# Fitting a nanobody to the helices of a DUF1311 protein

How does a binder grip a surface where charged and greasy side chains sit side by side? The target, a DUF1311 domain-containing protein from Comamonadaceae, offers helices lined with glutamate, lysine and arginine, a small hydrophobic patch, and a short strand with exposed backbone. Every structure and binding effect here is a model's prediction, plausible but never measured.

Target sequence: MTSFAACASAASPPASISPYALREECSAFSQAGMHDCLAKKAASSQKELRQAEERATDTLSKWDEDGKYVSQSKSRLATSIKDFSKYRDTQCDFQASLSGGGAGNSREIGRLACVSELNYVRARQLLEAVNDLPLK

Starting nanobody: QVQLVESGGGLVQAGGTLKLSCAASGSISRFLIMAWYRQAPGKQRELVASISFLGSTMYADSVKGRFTISKDNAENTLYLRMNSLKPEDTAVYYCKATEFGIFGSLSYWGQGTQVTVSS

Folding the sequences together gives this model.
Amino acid sequence: MTSFAACASAASPPASISPYALREECSAFSQAGMHDCLAKKAASSQKELRQAEERATDTLSKWDEDGKYVSQSKSRLATSIKDFSKYRDTQCDFQASLSGGGAGNSREIGRLACVSELNYVRARQLLEAVNDLPLK
Amino acid sequence: QVQLVESGGGLVQAGGTLKLSCAASGSISRFLIMAWYRQAPGKQRELVASISFLGSTMYADSVKGRFTISKDNAENTLYLRMNSLKPEDTAVYYCKATEFGIFGSLSYWGQGTQVTVSS
Repeated sequence: MTSFAACASAASPPASISPYALREECSAFSQAGMHDCLAKKAASSQKELRQAEERATDTLSKWDEDGKYVSQSKSRLATSIKDFSKYRDTQCDFQASLSGGGAGNSREIGRLACVSELNYVRARQLLEAVNDLPLK
Repeated sequence: QVQLVESGGGLVQAGGTLKLSCAASGSISRFLIMAWYRQAPGKQRELVASISFLGSTMYADSVKGRFTISKDNAENTLYLRMNSLKPEDTAVYYCKATEFGIFGSLSYWGQGTQVTVSS
């Protein structure tokens, strides 16, 4: 047995680094089952994103700041929400296309995982952005 | 670099209740998803339940209605309350936490806690 430093290099980071983290959660199923699991994740992630967007907007309405700046930030957030939705959809269509002529559900599984991850990350980012604002 | 430590496993009679805890060495509010998995002898590890950053939950069909996943960000702890336990629930239960990475997600696993349900 040869152990050409491969074990050391392989052991340094977690073995579960993956561009499709939610595929890991859904990985115990067949491709059809994985698709169904990820479809539920995508739907749940959209709901959580909407909730985060509403909470961020509500937090801005309570921000202890001059109304002019509160209104400006709410307008910027509204634009950012629209731009994120467009970015997410085009990015995940692009990422799904990298499966090429893949068989079965590979392309759609990739798209659903991408949508879900971007939504969860965005939801957290929005809430963190407004978390420390001084409130009225 | 985050450590996860499960506790609360043990031997219990069918129909009984257990509560598993997973204590994290750091803040759990950073994780996009936390989850419980289980692995029975000779079987593949399977998802039991998961909870998202904002609290949305999913359950395996075999445990839905009997198990409840929850977390406490202040205590940096993930929980699994298991009611109406069956011998089929006998397994090592693992805690998993996932955070976002630039080119993928980082997942951290605990070492597991044994749950044994006797008939």

Numbering runs sequentially along each chain, without an antibody scheme, and residues are the nanobody's unless assigned to the target. Each candidate is built on the best design so far, the parent, and compared with it.

## CDR3 at the helix and strand

What happens when E99D shortens an acidic side chain in CDR3?

Result: The candidate is predicted to bind more tightly and becomes the parent. E99 has no steady partner, whereas D99 forms a salt bridge with target R124. The charge is the same, so the shorter side chain probably positions it better.

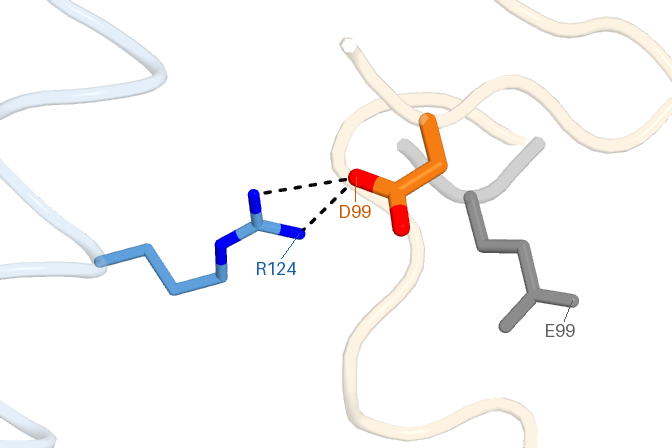
E99D near target R124, with the old side chain gray, the new one orange and target residues blue. Throughout, dashed lines are the polar contacts of just the one model drawn; the text goes by what most predictions agree on, which may be fewer bonds.

How does L106M, further along CDR3, fare?

Result: Predicted binding is essentially unchanged, and the parent stays. L106 rests against target I17, while the more flexible methionine only grazes target S16. That particular hydrophobic contact may contribute little.

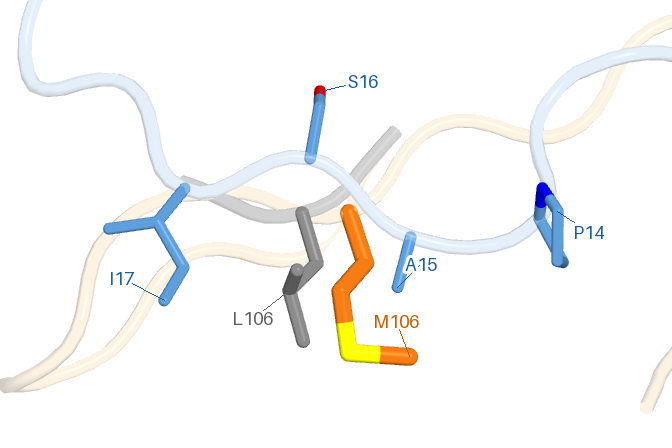
L106M beside target P14, A15, S16 and I17.

## CDR2 and the polar helix

What does S56R do in CDR2?

Result: Predicted binding is stronger, and R56 is carried forward. Serine hydrogen-bonds to target E48. Arginine forms a salt bridge with it, lies along target K47 and hydrogen-bonds to target Q51, so its reach and charged tip seem to suit this helix. Other contacts shift too: R30 gains a salt bridge with target E128, while S50 loses its hydrogen bond to target E25.

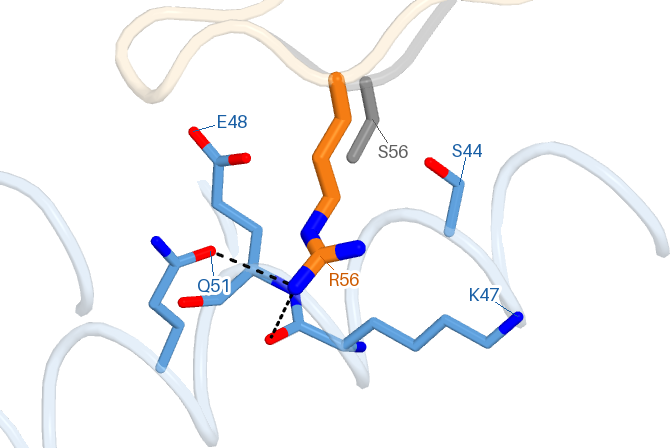
S56R among target S44, K47, E48 and Q51.

What follows from pairing F53V in CDR2 with D99S in CDR3?

Result: The candidate is far less likely to bind, by the model, which finds no reliable docking for it. In the parent, F53 lies against target R124 and D99 pairs with its charge. Removing both partners may be too much, though the pair cannot show which matters more.

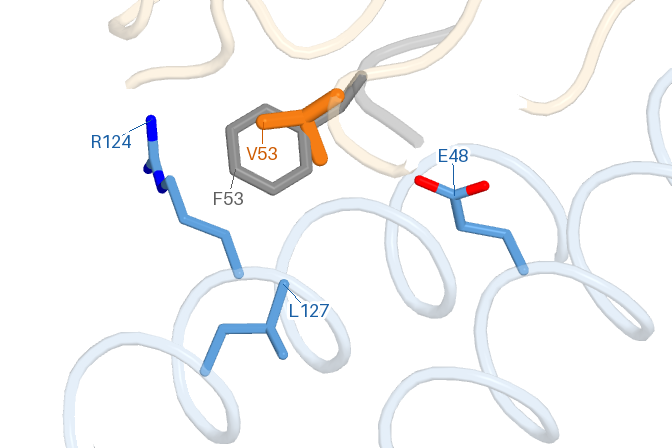
The F53V substitution with target E48, R124 and L127.

How does a short polar side chain compare at position 56, in R56T?

Result: It is predicted to bind more weakly, so arginine stays. Threonine touches target S44 and hydrogen-bonds to target E48, but gives up the salt bridge and the contacts with target K47 and Q51. Shorter reach is a plausible cause, and R30 also loses its bridge to target E128.

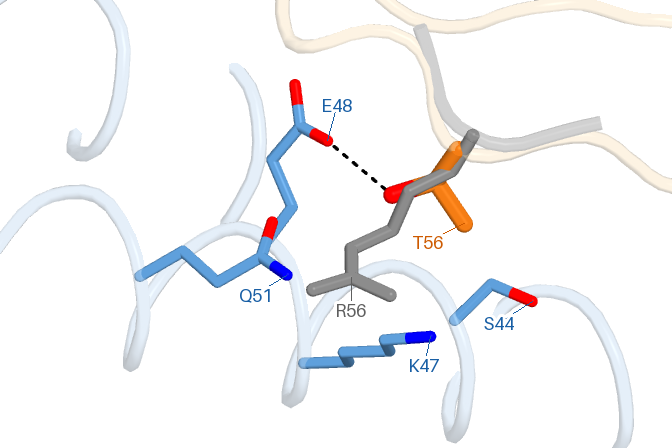
R56T with target S44, K47, E48 and Q51.

## The CDR3 and CDR1 faces

What comes of making T98L/S105G together in CDR3?

Result: The pair is computed to be favorable and joins the parent. T98 only brushes target A21, and L98 extends that light contact to target L22 and E25. G105 keeps serine's backbone hydrogen bond with target S18, which needs no side chain. These small changes do not clearly explain the gain, and neither substitution can be credited alone.

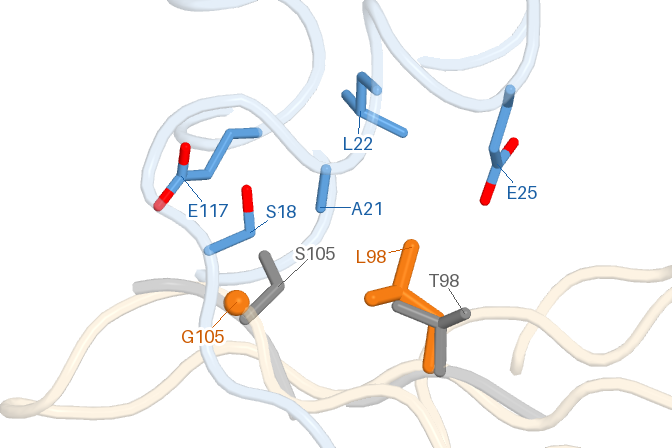
T98L/S105G near target S18, A21, L22, E25 and E117.

How does the interface respond to L32Y/K96Y, in CDR1 and CDR3?

Result: Predicted binding is much weaker, and both are dropped. Y32 meets the same target residues as leucine: Y120, V121 and R124. Y96 replaces a salt bridge to target E25 with a hydrogen bond and packing, and R30 loses its bridge to target E128. Lost charge pairing or crowding by the rings could be responsible.

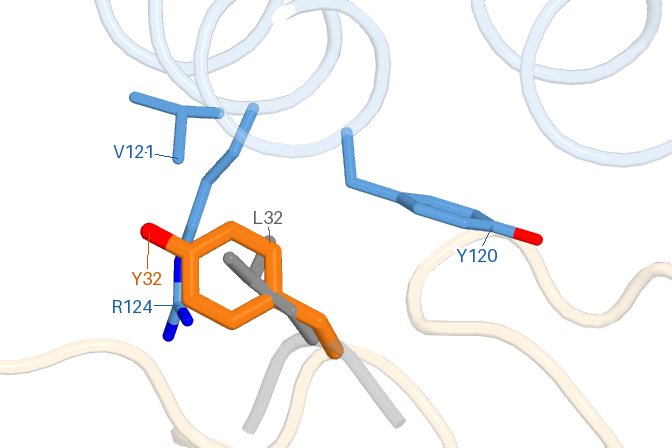
The L32Y substitution against target Y120, V121 and R124.

## Along the CDR2 loop

What happens when L54G removes a CDR2 side chain?

Result: Predicted binding holds about level, and the parent keeps leucine. L54 nestles among target E48, Q51, A52 and L127. Glycine forfeits that packing but keeps the backbone hydrogen bond to target E48 and adds one to target R55, which may compensate.

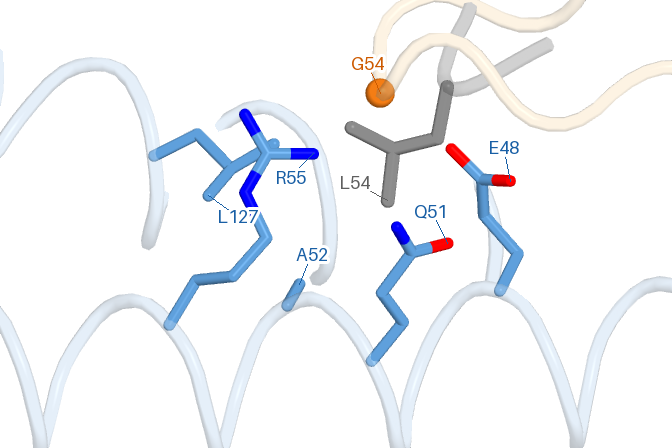
L54G with target E48, Q51, A52, R55 and L127.

How does R56T behave now that the parent carries L98 and G105?

Result: It is again computed to be unfavorable. Here R56 lies along target S44 and K47 and hydrogen-bonds to target Q51, without the earlier salt bridge. Threonine keeps the target S44 contact and bonds to target E48 instead. Arginine's advantage therefore seems to go beyond a single charge pair.

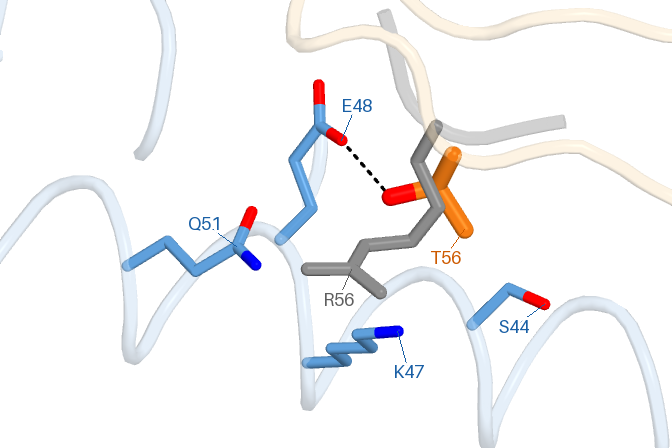
R56T beside target S44, K47, E48 and Q51.

And what of R56T/L106E, which also puts an acid in CDR3?

Result: This candidate is predicted to bind more weakly and is set aside. T56 hydrogen-bonds to target E48 and Q51 but misses target K47, and R30 loses its bridge to target E128. E106 touches target P14 in place of I17. Since R56T is unfavorable alone, the glutamate's effect is unclear.

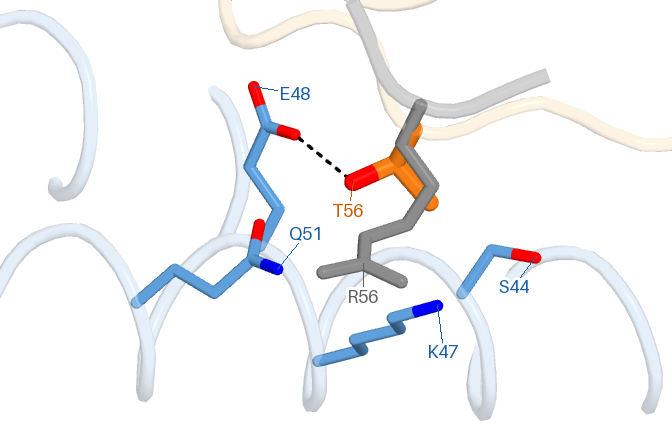
The R56T half of the pair with target S44, K47, E48 and Q51.

## CDR3 along the target strand

What does F103H, a more polar ring in CDR3, change?

Result: Predicted binding hardly moves, and F103 remains. Phenylalanine only skims target I17, and histidine just as lightly skims target I17, S18 and P19. The position appears peripheral.

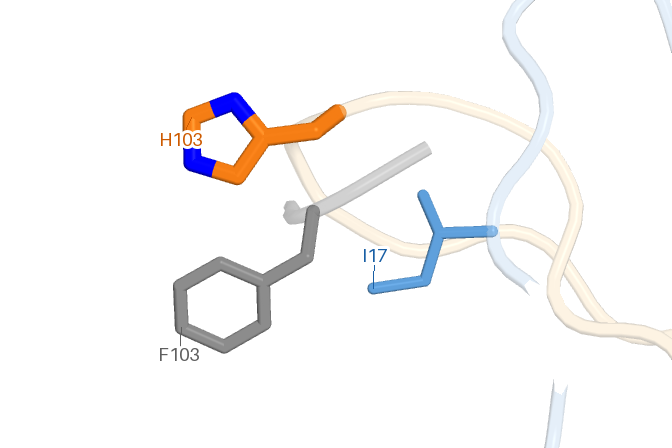
F103H near target I17.

How does G105Y, a large ring in place of glycine, fare?

Result: The substitution is computed to be about neutral, so glycine stays. Tyrosine retains the backbone bond to target S18 and adds packing on target A21, E117 and V121. Meanwhile F100 loses contact with target E117 and gains a backbone hydrogen bond to target R124. The gains and losses may cancel.

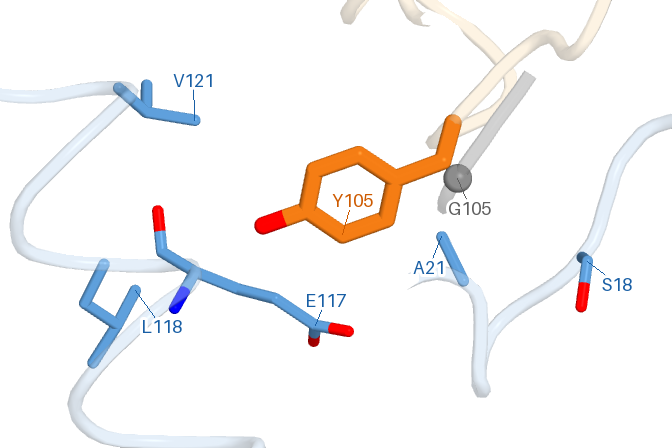
G105Y with target S18, A21, E117, L118 and V121.

## CDR2 and CDR1 against the helices

What is the effect of S52A, which removes a hydroxyl from CDR2?

Result: Predicted binding is far weaker, and serine is kept. S52 hydrogen-bonds to target E48, whereas alanine merely leans on target Y120. F53 gains a backbone bond to that glutamate, apparently without making up the loss. This single substitution suggests the hydroxyl is a key partner for the carboxylate.

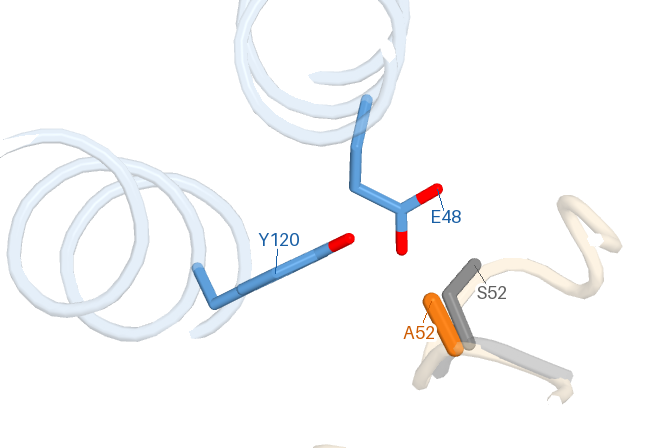
S52A with target E48 and Y120.

What happens with R56K/L106V, two conservative swaps in CDR2 and CDR3?

Result: By the model, the candidate is much less likely to bind, and neither swap is kept. Lysine only grazes target S44 and E48, losing arginine's contacts with target K47 and Q51, while L54 slips off target Q51 and A52. V106 leaves target I17 and just brushes target A15. Positive charge alone may not suffice at 56, but the valine could share responsibility.

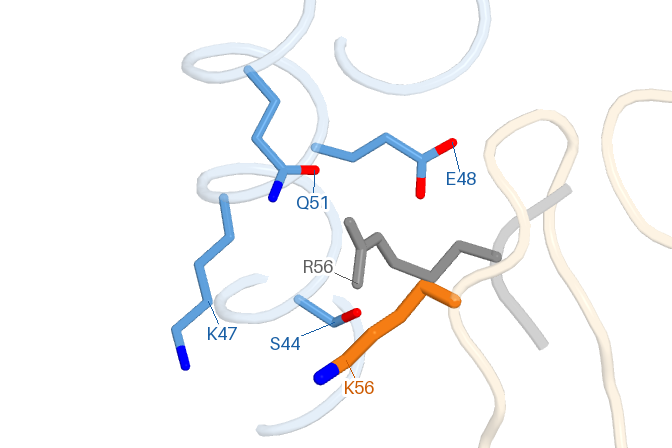
The R56K substitution with target S44, K47, E48 and Q51.

What does trimming a methyl group in CDR1 do, in I33V?

Result: The candidate is predicted to bind more weakly, so isoleucine stays. Both side chains sit against target Y120, and the contacts do not explain the difference. Valine may simply fill the space less well.

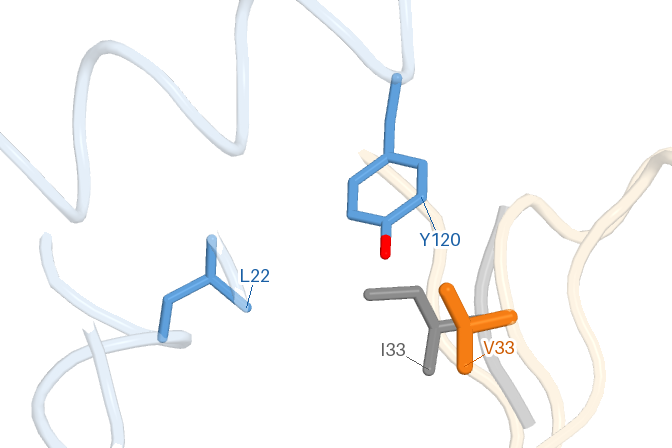
I33V near target L22 and Y120.

## What this target wants

The best design carries S56R/T98L/E99D/S105G and is predicted to bind far more tightly than the start, with a confidently modelled interface.

Final nanobody: QVQLVESGGGLVQAGGTLKLSCAASGSISRFLIMAWYRQAPGKQRELVASISFLGRTMYADSVKGRFTISKDNAENTLYLRMNSLKPEDTAVYYCKALDFGIFGGLSYWGQGTQVTVSS

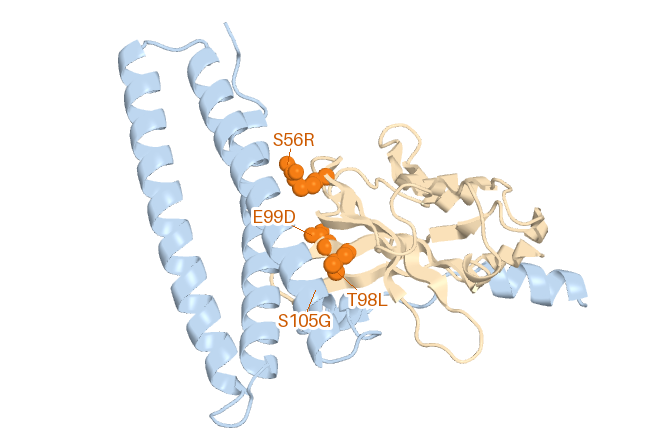
The final complex, with the target pale blue, the nanobody pale orange and the substituted side chains as orange spheres.

The predictions favor precisely placed polar groups: a serine hydroxyl at 52 for target E48, a long arginine at 56 along target K47 and Q51, and aspartate over glutamate at 99 for target R124. Beside these, they favor isoleucine at 33 against target Y120. F53, L32 and K96, which pairs with target E25, are worth keeping, though each was changed only alongside another substitution. L98 and G105 are likewise supported only as a pair.

Positions 54, 103, 105 and 106 each tolerate a substitution, and at 54 and 105 the backbone hydrogen bonds persist when the side chain changes. The predictions argue against removing the hydroxyl at 52, shortening 33 or 56, stripping both F53 and D99 from target R124, or placing tyrosines at 32 and 96 together.